Student: The surface this antibody Fv covers is a patch of strands and loops, mixing acidic and hydrophobic residues, on the biotin carboxyl carrier protein subunit of acetyl-CoA carboxylase from Gammaproteobacteria.

The target is: MPREIRSVVTGTVYQIEVAAGEQVKLGADLIILESMKMEIPIVAETDGTVIEVYCNEGDSVIEGQVLLMVDPD

The starting design is: VH: EVQLVQSGAEVKKPGASVKVSCKASGYRFTIYSIHWVRQAPGQGLEWIGGIFQRTNETIYRRKFQGRVTMTADTSTSTVYMELSSLRSEDTAVYYCARLTYGSFSYWGQGTLVTVSS VL: DVQVTQSPSSLSASVGDRVTITCRSSQSIYASILLNSLSWYLHKPGKAPQLLIYEASNRASGVPDRFSGSGSGTDFTLTISSLQPEDFATYYCMQKLNNIATFGQGTKVEIK

In silico complex, binder last:
Amino acid sequence: MPREIRSVVTGTVYQIEVAAGEQVKLGADLIILESMKMEIPIVAETDGTVIEVYCNEGDSVIEGQVLLMVDPD
Amino acid sequence: EVQLVQSGAEVKKPGASVKVSCKASGYRFTIYSIHWVRQAPGQGLEWIGGIFQRTNETIYRRKFQGRVTMTADTSTSTVYMELSSLRSEDTAVYYCARLTYGSFSYWGQGTLVTVSS
Amino acid sequence: DVQVTQSPSSLSASVGDRVTITCRSSQSIYASILLNSLSWYLHKPGKAPQLLIYEASNRASGVPDRFSGSGSGTDFTLTISSLQPEDFATYYCMQKLNNIATFGQGTKVEIK
Repeated sequence: MPREIRSVVTGTVYQIEVAAGEQVKLGADLIILESMKMEIPIVAETDGTVIEVYCNEGDSVIEGQVLLMVDPD
Repeated sequence: EVQLVQSGAEVKKPGASVKVSCKASGYRFTIYSIHWVRQAPGQGLEWIGGIFQRTNETIYRRKFQGRVTMTADTSTSTVYMELSSLRSEDTAVYYCARLTYGSFSYWGQGTLVTVSS
Repeated sequence: DVQVTQSPSSLSASVGDRVTITCRSSQSIYASILLNSLSWYLHKPGKAPQLLIYEASNRASGVPDRFSGSGSGTDFTLTISSLQPEDFATYYCMQKLNNIATFGQGTKVEIK
């Protein structure tokens, strides 16, 4: 069942490491956020497939905002 | 600035193939899937299919399965759609579009494909 | 396959009118998946379609606030609160489910 991956902070999308359709492994970086001059990685908590990316690099995001959807294996 | 720029108009005879290109710029090409939508004269919008550029996986509307092929060239940030065995009813404007939030927020300018004897 | 039906097929309205367009999806595969994405587009001859509303109710960047979307499940509406001269166009809803996109037939909005 697909799951939403949400921002853990209010900040900026610094870099998107994955692509729609891509297989990811547990622990892989999905999106790197920047908050208060710190890079904060959002990592995969399961093996799965990236379904869709819901943000652009450079976007401002708020805590709890959906960043992408993943379908766990 | 996100842009999708398509190749120019084409005139084809029935039975031929056409290959339309869509060059993306202003973002990292492989992150988002690219889809193709057409509009025939007097008709509505019709989704054809899409491609996931990083994996080269494709998904096509059943009606087009077997006649459409979508490919990507990451070195040029370009997606191609090839439609074969053309018929007069394939005359349409063909658009590429980028998917985000389950919707098409960025569109190419359109490519007129005319199929006539 | 999902069927998406818009109503009406066409309408005539005056500048300043409130316009409502509905979109209904057939919907047997919906029950086991999160609410699917529904979006609304404006399309004028000779131009690319323009996204108005995404995720049923969110206005796309640069879209005037007279456009609003609502609905859930199988029934969705697009409302133009006060029709302007530039709003005469054909409007489409589109449902995306499991990487399949399906457009409604379109609603042509004409000046009376």

How should I read the comparisons?

Tutor: All structures and binding effects here are computed rather than measured. Each design is made from, and compared with, the best so far, the incumbent. Binder residues are marked VH or VL, and the rest are the target's. Numbering runs sequentially along each chain.

Student: The backbone of VH Gly102 hydrogen-bonds to Glu52, while VL Ser32 has no steady contact. Good or bad for binding: VH G102Y with VL S32Y?

Tutor: Very bad, by prediction, and no reliable pose emerges. Tyrosine may crowd the loop beside Glu52, but the mutations' effects cannot be separated.

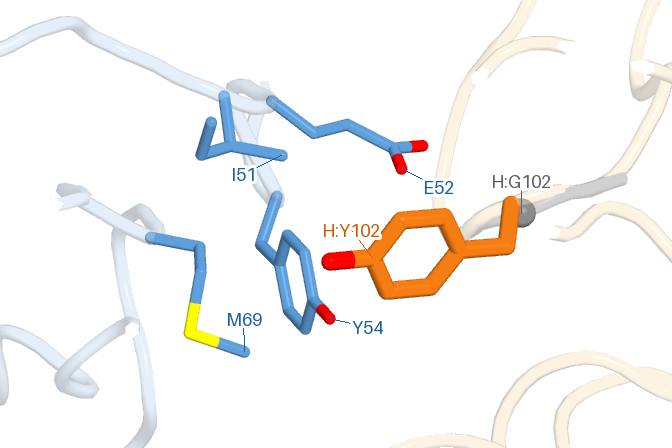
VH G102Y near Ile51, Glu52, Tyr54 and Met69, with the old side chain gray, the new one orange and target residues blue. Here and below, any dashes link polar atoms that lie close in one sampled model; the text counts only contacts that most of the models share.

Student: VH Arg54 lies against Ala19 and forms a salt bridge with Glu22. If VH R54L and VH G102Y were the only differences, would binding remain the same?

Tutor: No, it is predicted to fall sharply, leaving the pose uncertain. A lost charge pair, bulk near Glu52, or both could be responsible.

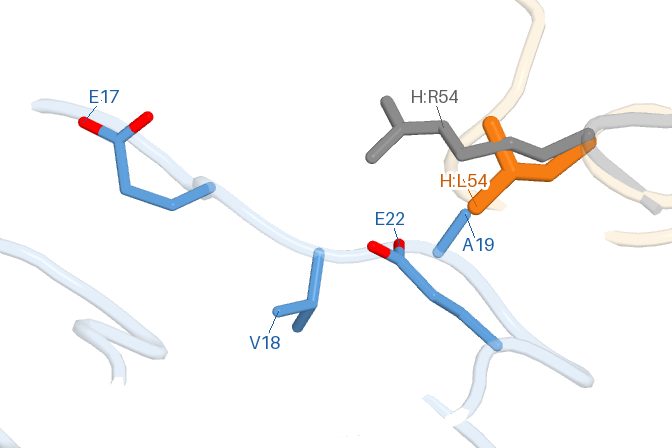
VH R54L, overlaid on the incumbent's pose, near Ala19 and Glu22.

Student: VH Thr100 only grazes Glu52 and Val53. In which direction does VH T100S push binding?

Tutor: Downward, in the prediction, with no dependable pose. Such faint contacts do not explain it, though threonine's methyl group may help shape the loop.

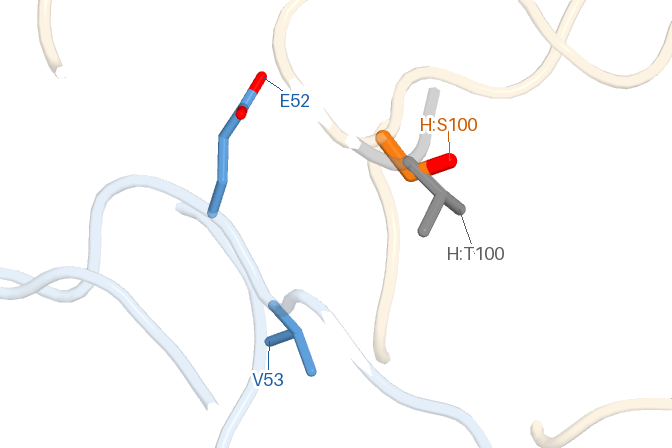
VH T100S beside Glu52 and Val53.

Student: VH Ile31 rests on Ile16 and Val53, and its backbone hydrogen-bonds to Ala20's. Does binding survive VH I31V intact?

Tutor: No, predicted binding weakens. The new contacts are uncertain, but valine, one carbon smaller, probably fills this hydrophobic spot less well.

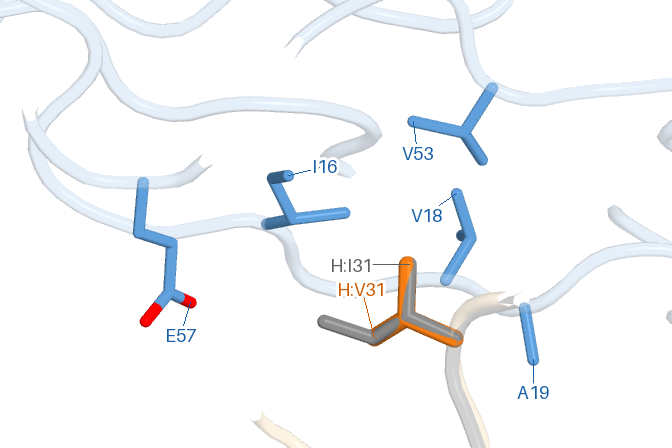
VH I31V near Ile16 and Val53.

Student: And is tyrosine at that same spot, VH I31Y, good or bad?

Tutor: Bad, with a large computed loss and no settled pose. The ring is probably too bulky, which, taken with valine, suggests a space sized for isoleucine.

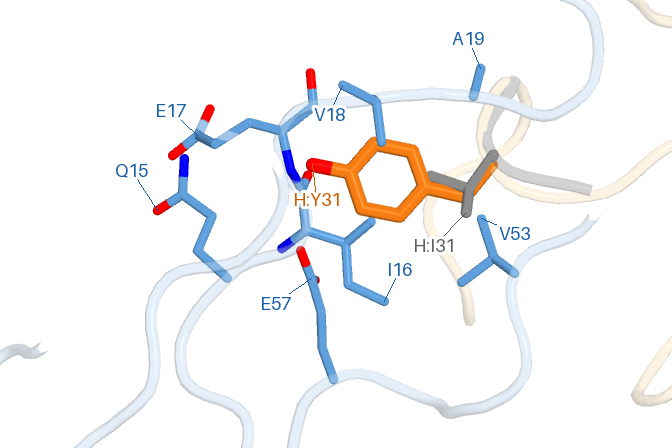
VH I31Y, overlaid on the incumbent's pose, near Ile16, Ala19 and Val53.

Student: VH Tyr32 sits against Val53 and hydrogen-bonds to Asn56 and the Cys55 backbone. With VH Y32F alone, would binding remain the same?

Tutor: No, it is expected to decrease. The pose is unclear, but phenylalanine lacks only the hydroxyl, so that group's hydrogen bonding likely matters.

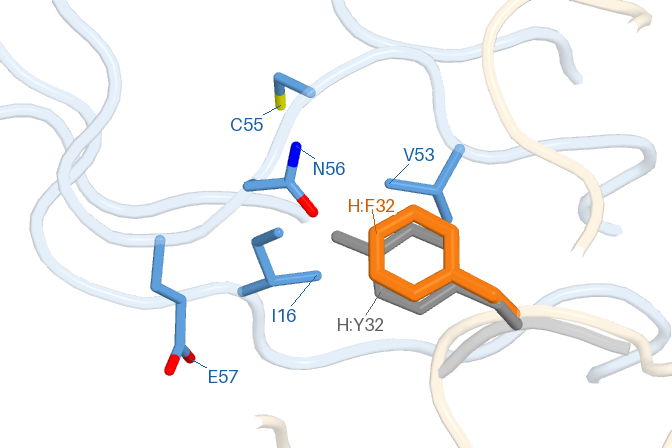
VH Y32F near Val53, Cys55 and Asn56.

Student: VH Phe52 covers Ala20 and Gly21, and VH Thr55 brushes Gly21 and Glu22. Which way do VH F52L and VH T55H together push binding?

Tutor: Steeply downward, the prediction says, without a trustworthy pose. A flat ring may suit the exposed backbone around Gly21 better than leucine does, or histidine may intrude.

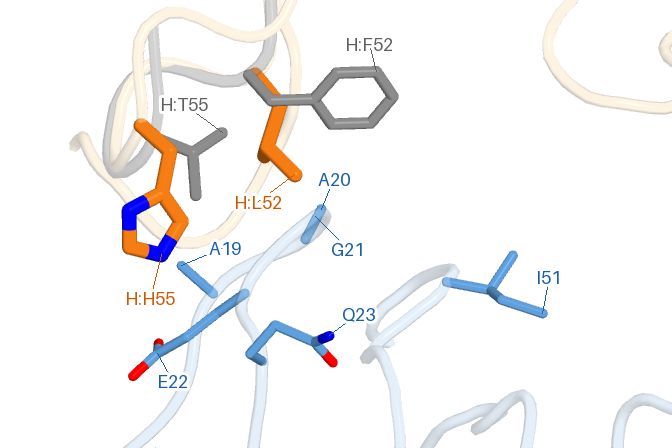
VH F52L and VH T55H, overlaid on the incumbent's pose, near Ala20, Gly21 and Glu22.

Student: VL Lys96 forms a salt bridge with Glu52. Does binding survive VL K96Q intact?

Tutor: No, modelled binding weakens greatly, and the placement becomes doubtful. Glutamine can hydrogen-bond but is neutral, so Glu52 seems to need a positive partner.

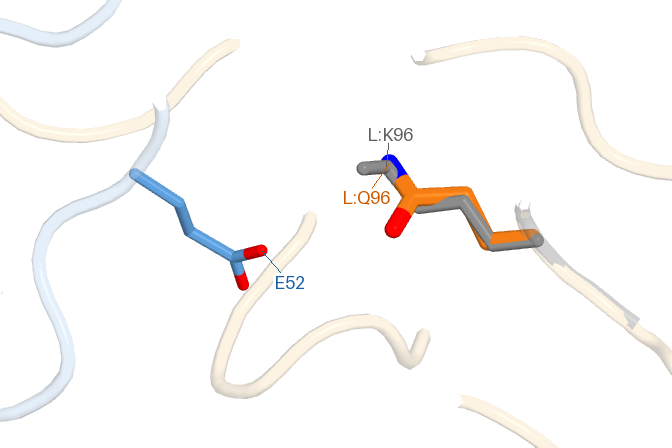
VL K96Q, overlaid on the incumbent's pose, beside Glu52.

Student: VH Leu99 leans on Glu52, and VH Arg54 pairs with Glu22. Good or bad: VH R54H with VH L99H?

Tutor: Very bad, as computed, with no clear pose. Histidine, short and mostly neutral, may replace neither arginine's charge nor leucine's packing. Either mutation could dominate.

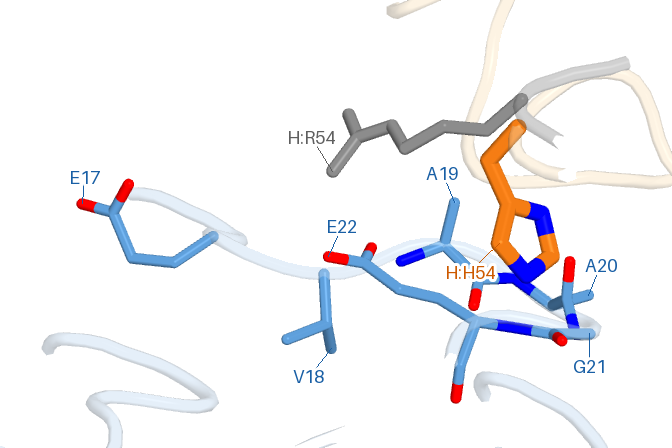
VH R54H, overlaid on the incumbent's pose, near Ala19 and Glu22.

Student: Back to VH Gly102 and its backbone bond to Glu52. If VH G102K were the only difference, would binding remain the same?

Tutor: No, a large decrease is predicted, despite the nearby acid. No firm pose shows why, but both the lysine and tyrosine designs fit a turn with little room for a side chain.

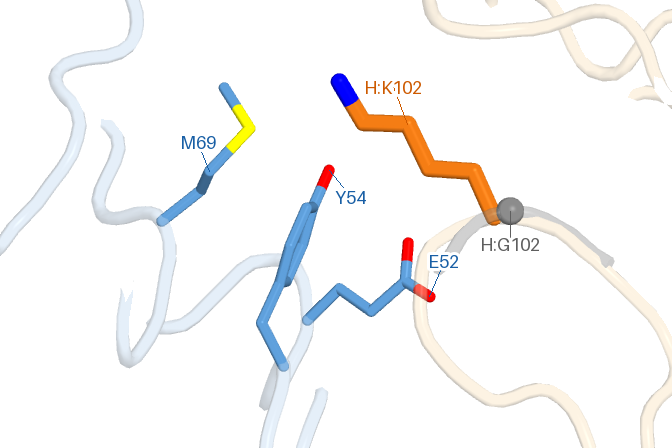
VH G102K, overlaid on the incumbent's pose, near Glu52, Tyr54 and Met69.

Student: VH Tyr32 meets Val53, Cys55 and Asn56, and VH Phe52 meets Ala20 and Gly21. Where do VH Y32I and VH F52V together push binding?

Tutor: Far downward, in the prediction, and the contacts are unresolved. Smaller branched side chains presumably cannot replace the rings and hydroxyl, though each mutation's share is unknown.

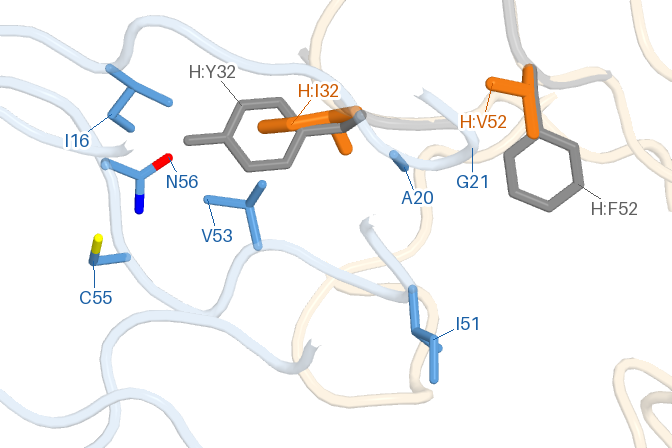
VH Y32I and VH F52V, overlaid on the incumbent's pose, near Ala20, Gly21, Val53 and Cys55.

Student: Neither VL Ser32 nor VL Asn99 touches the target steadily. Does binding survive VL S32D with VL N99L?

Tutor: Yes, and it is predicted to improve, so both enter the incumbent. VL Asp32 still has no steady contact, and VL Leu99 just brushes Ile51. That hardly explains the gain, and neither mutation can be credited alone.

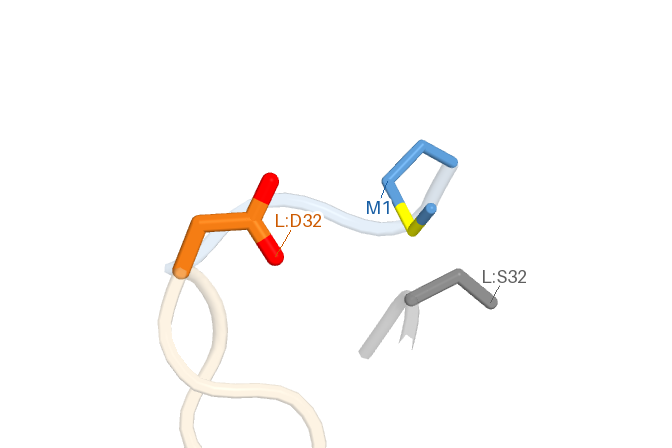
VL S32D near Met1, with the earlier binder overlaid on the variant's pose.

Student: In this incumbent, VH Tyr101 lies against Tyr54 and hydrogen-bonds to Asn56 and Asp59. Good or bad for binding: VH Y101G?

Tutor: Good, with a large predicted gain, and it is carried forward. VH Gly101 makes a backbone-to-backbone hydrogen bond with Val53, and VL Leu34 gains packing against Met69. Shedding the ring probably lets the loop settle against the target's strand, outweighing the lost contacts.

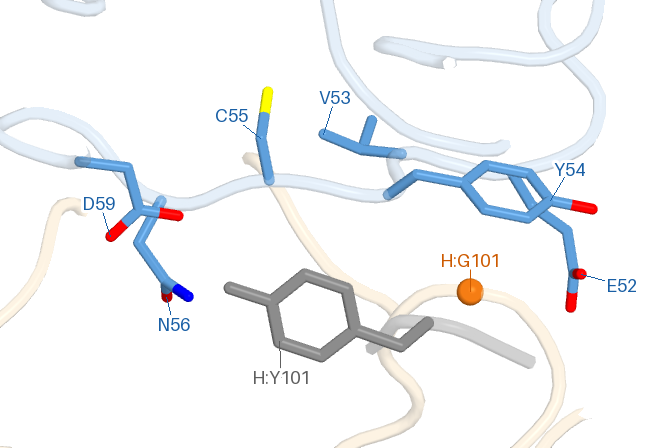
VH Y101G near Val53, Tyr54, Asn56 and Asp59.

Student: VH Arg98 hydrogen-bonds to Asn56. With only VH R98S changed, would binding remain the same?

Tutor: No, computed binding drops steeply, with no convincing pose. Serine is probably too short to reach Asn56, and arginine may also brace the loop's base.

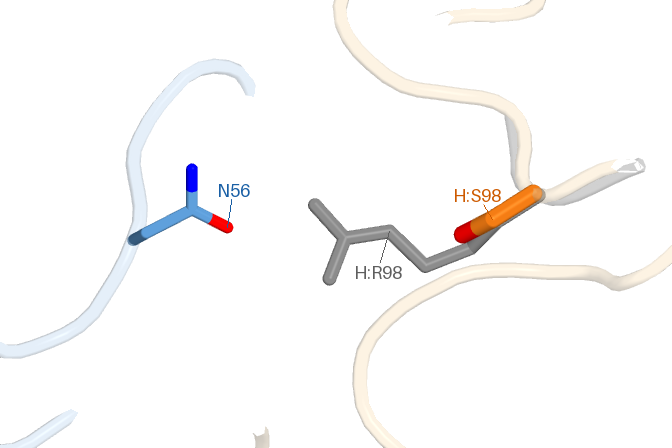
VH R98S beside Asn56.

Student: VH Arg54 still touches Ala19 and forms its salt bridge with Glu22. In which direction does VH R54K push binding?

Tutor: Upward, by prediction, making this the incumbent. VH Lys54 packs against Ala19 and Glu22 without the salt bridge, and VH Arg28 loses its packing on Glu57. These contacts leave the gain unexplained, though lysine may fit better while keeping a positive charge near the acid.

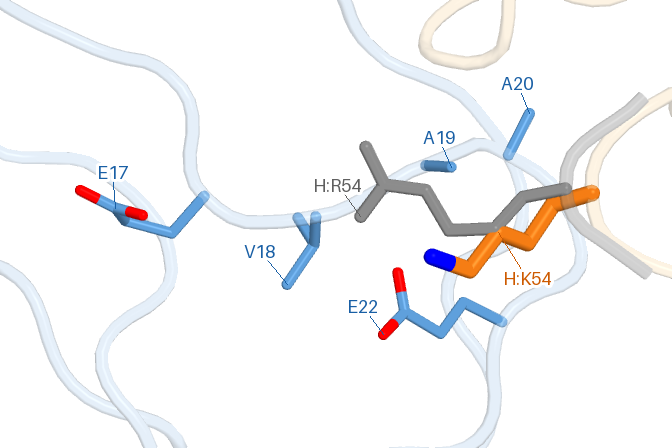
VH R54K near Ala19 and Glu22.

Student: VH Tyr32 now contacts Val53 and the Cys55 backbone, and VL Leu35 rests on Pro2. Does binding survive VH Y32N with VL L35G intact?

Tutor: No, it is expected to weaken greatly, and the pose is indeterminate. Both mutations remove hydrophobic surface, so lost packing at either site could account for it.

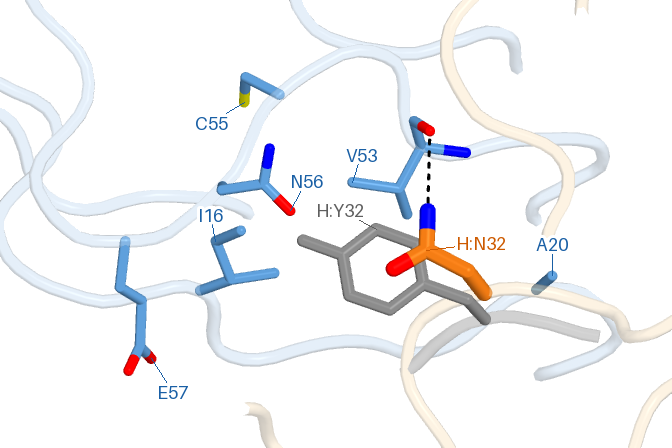
VH Y32N near Val53, Cys55 and Asn56.

Student: VH Gly101 bonds to the Val53 backbone. Good or bad: VH G101V?

Tutor: Bad, in the prediction. VH Val101 instead touches Tyr54 and hydrogen-bonds through its backbone to Glu52. VH Tyr32 regains its bond to Asn56, but VL Lys96 loses its salt bridge with Glu52. Like tyrosine, valine seems to keep the loop from pairing with Val53.

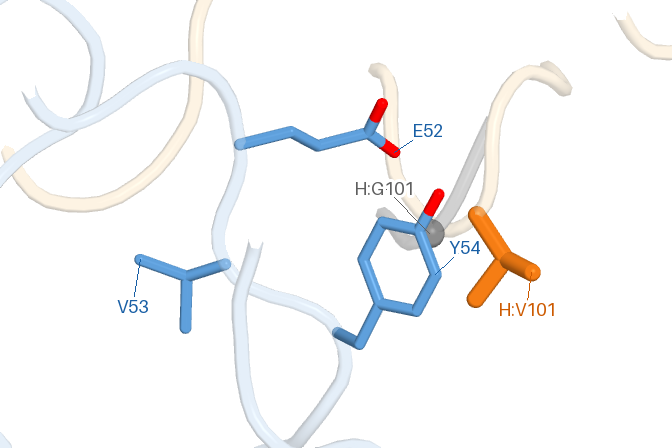
VH G101V beside Glu52, Val53 and Tyr54.

Student: Which design is best overall?

Tutor: The one carrying VH Y101G, VH R54K, VL S32D and VL N99L. It has a confidently modelled interface and is predicted to bind far better than the start.

Its sequence is: VH: EVQLVQSGAEVKKPGASVKVSCKASGYRFTIYSIHWVRQAPGQGLEWIGGIFQKTNETIYRRKFQGRVTMTADTSTSTVYMELSSLRSEDTAVYYCARLTGGSFSYWGQGTLVTVSS VL: DVQVTQSPSSLSASVGDRVTITCRSSQSIYADILLNSLSWYLHKPGKAPQLLIYEASNRASGVPDRFSGSGSGTDFTLTISSLQPEDFATYYCMQKLNLIATFGQGTKVEIK

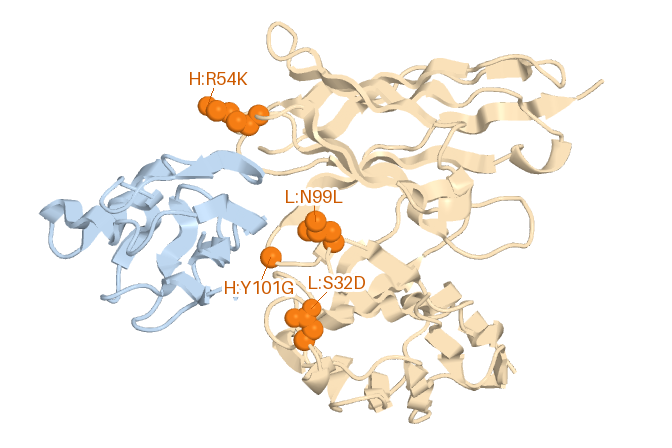
The whole final complex, with the target pale blue, the binder pale orange and side chains that differ from the start as orange spheres.

Student: So what does this target want from a binder?

Tutor: The predictions favor glycines at VH 101 and 102, whose backbones bond to Val53 and Glu52, and a positive lysine at VL 96 facing Glu52. Around these, they favor isoleucine at VH 31 against Ile16 and Val53, tyrosine at VH 32 reaching the Cys55 backbone, arginine at VH 98 for Asn56, threonine at VH 100 against Tyr54, and lysine over arginine at VH 54 beside Glu22.

Support for the packing residues VH Phe52, VH Leu99 and VL Leu35, and for VL Asp32 with VL Leu99, comes only from paired mutations. VH Arg28, bonded to Ile16 and Glu57, and VL Leu34, against Glu4 and Met69, are never varied.

The predictions disfavor adding side chains at those glycines, neutralizing VL Lys96, resizing VH Ile31, trimming VH Arg98 or VH Thr100, and removing the hydroxyl of VH Tyr32.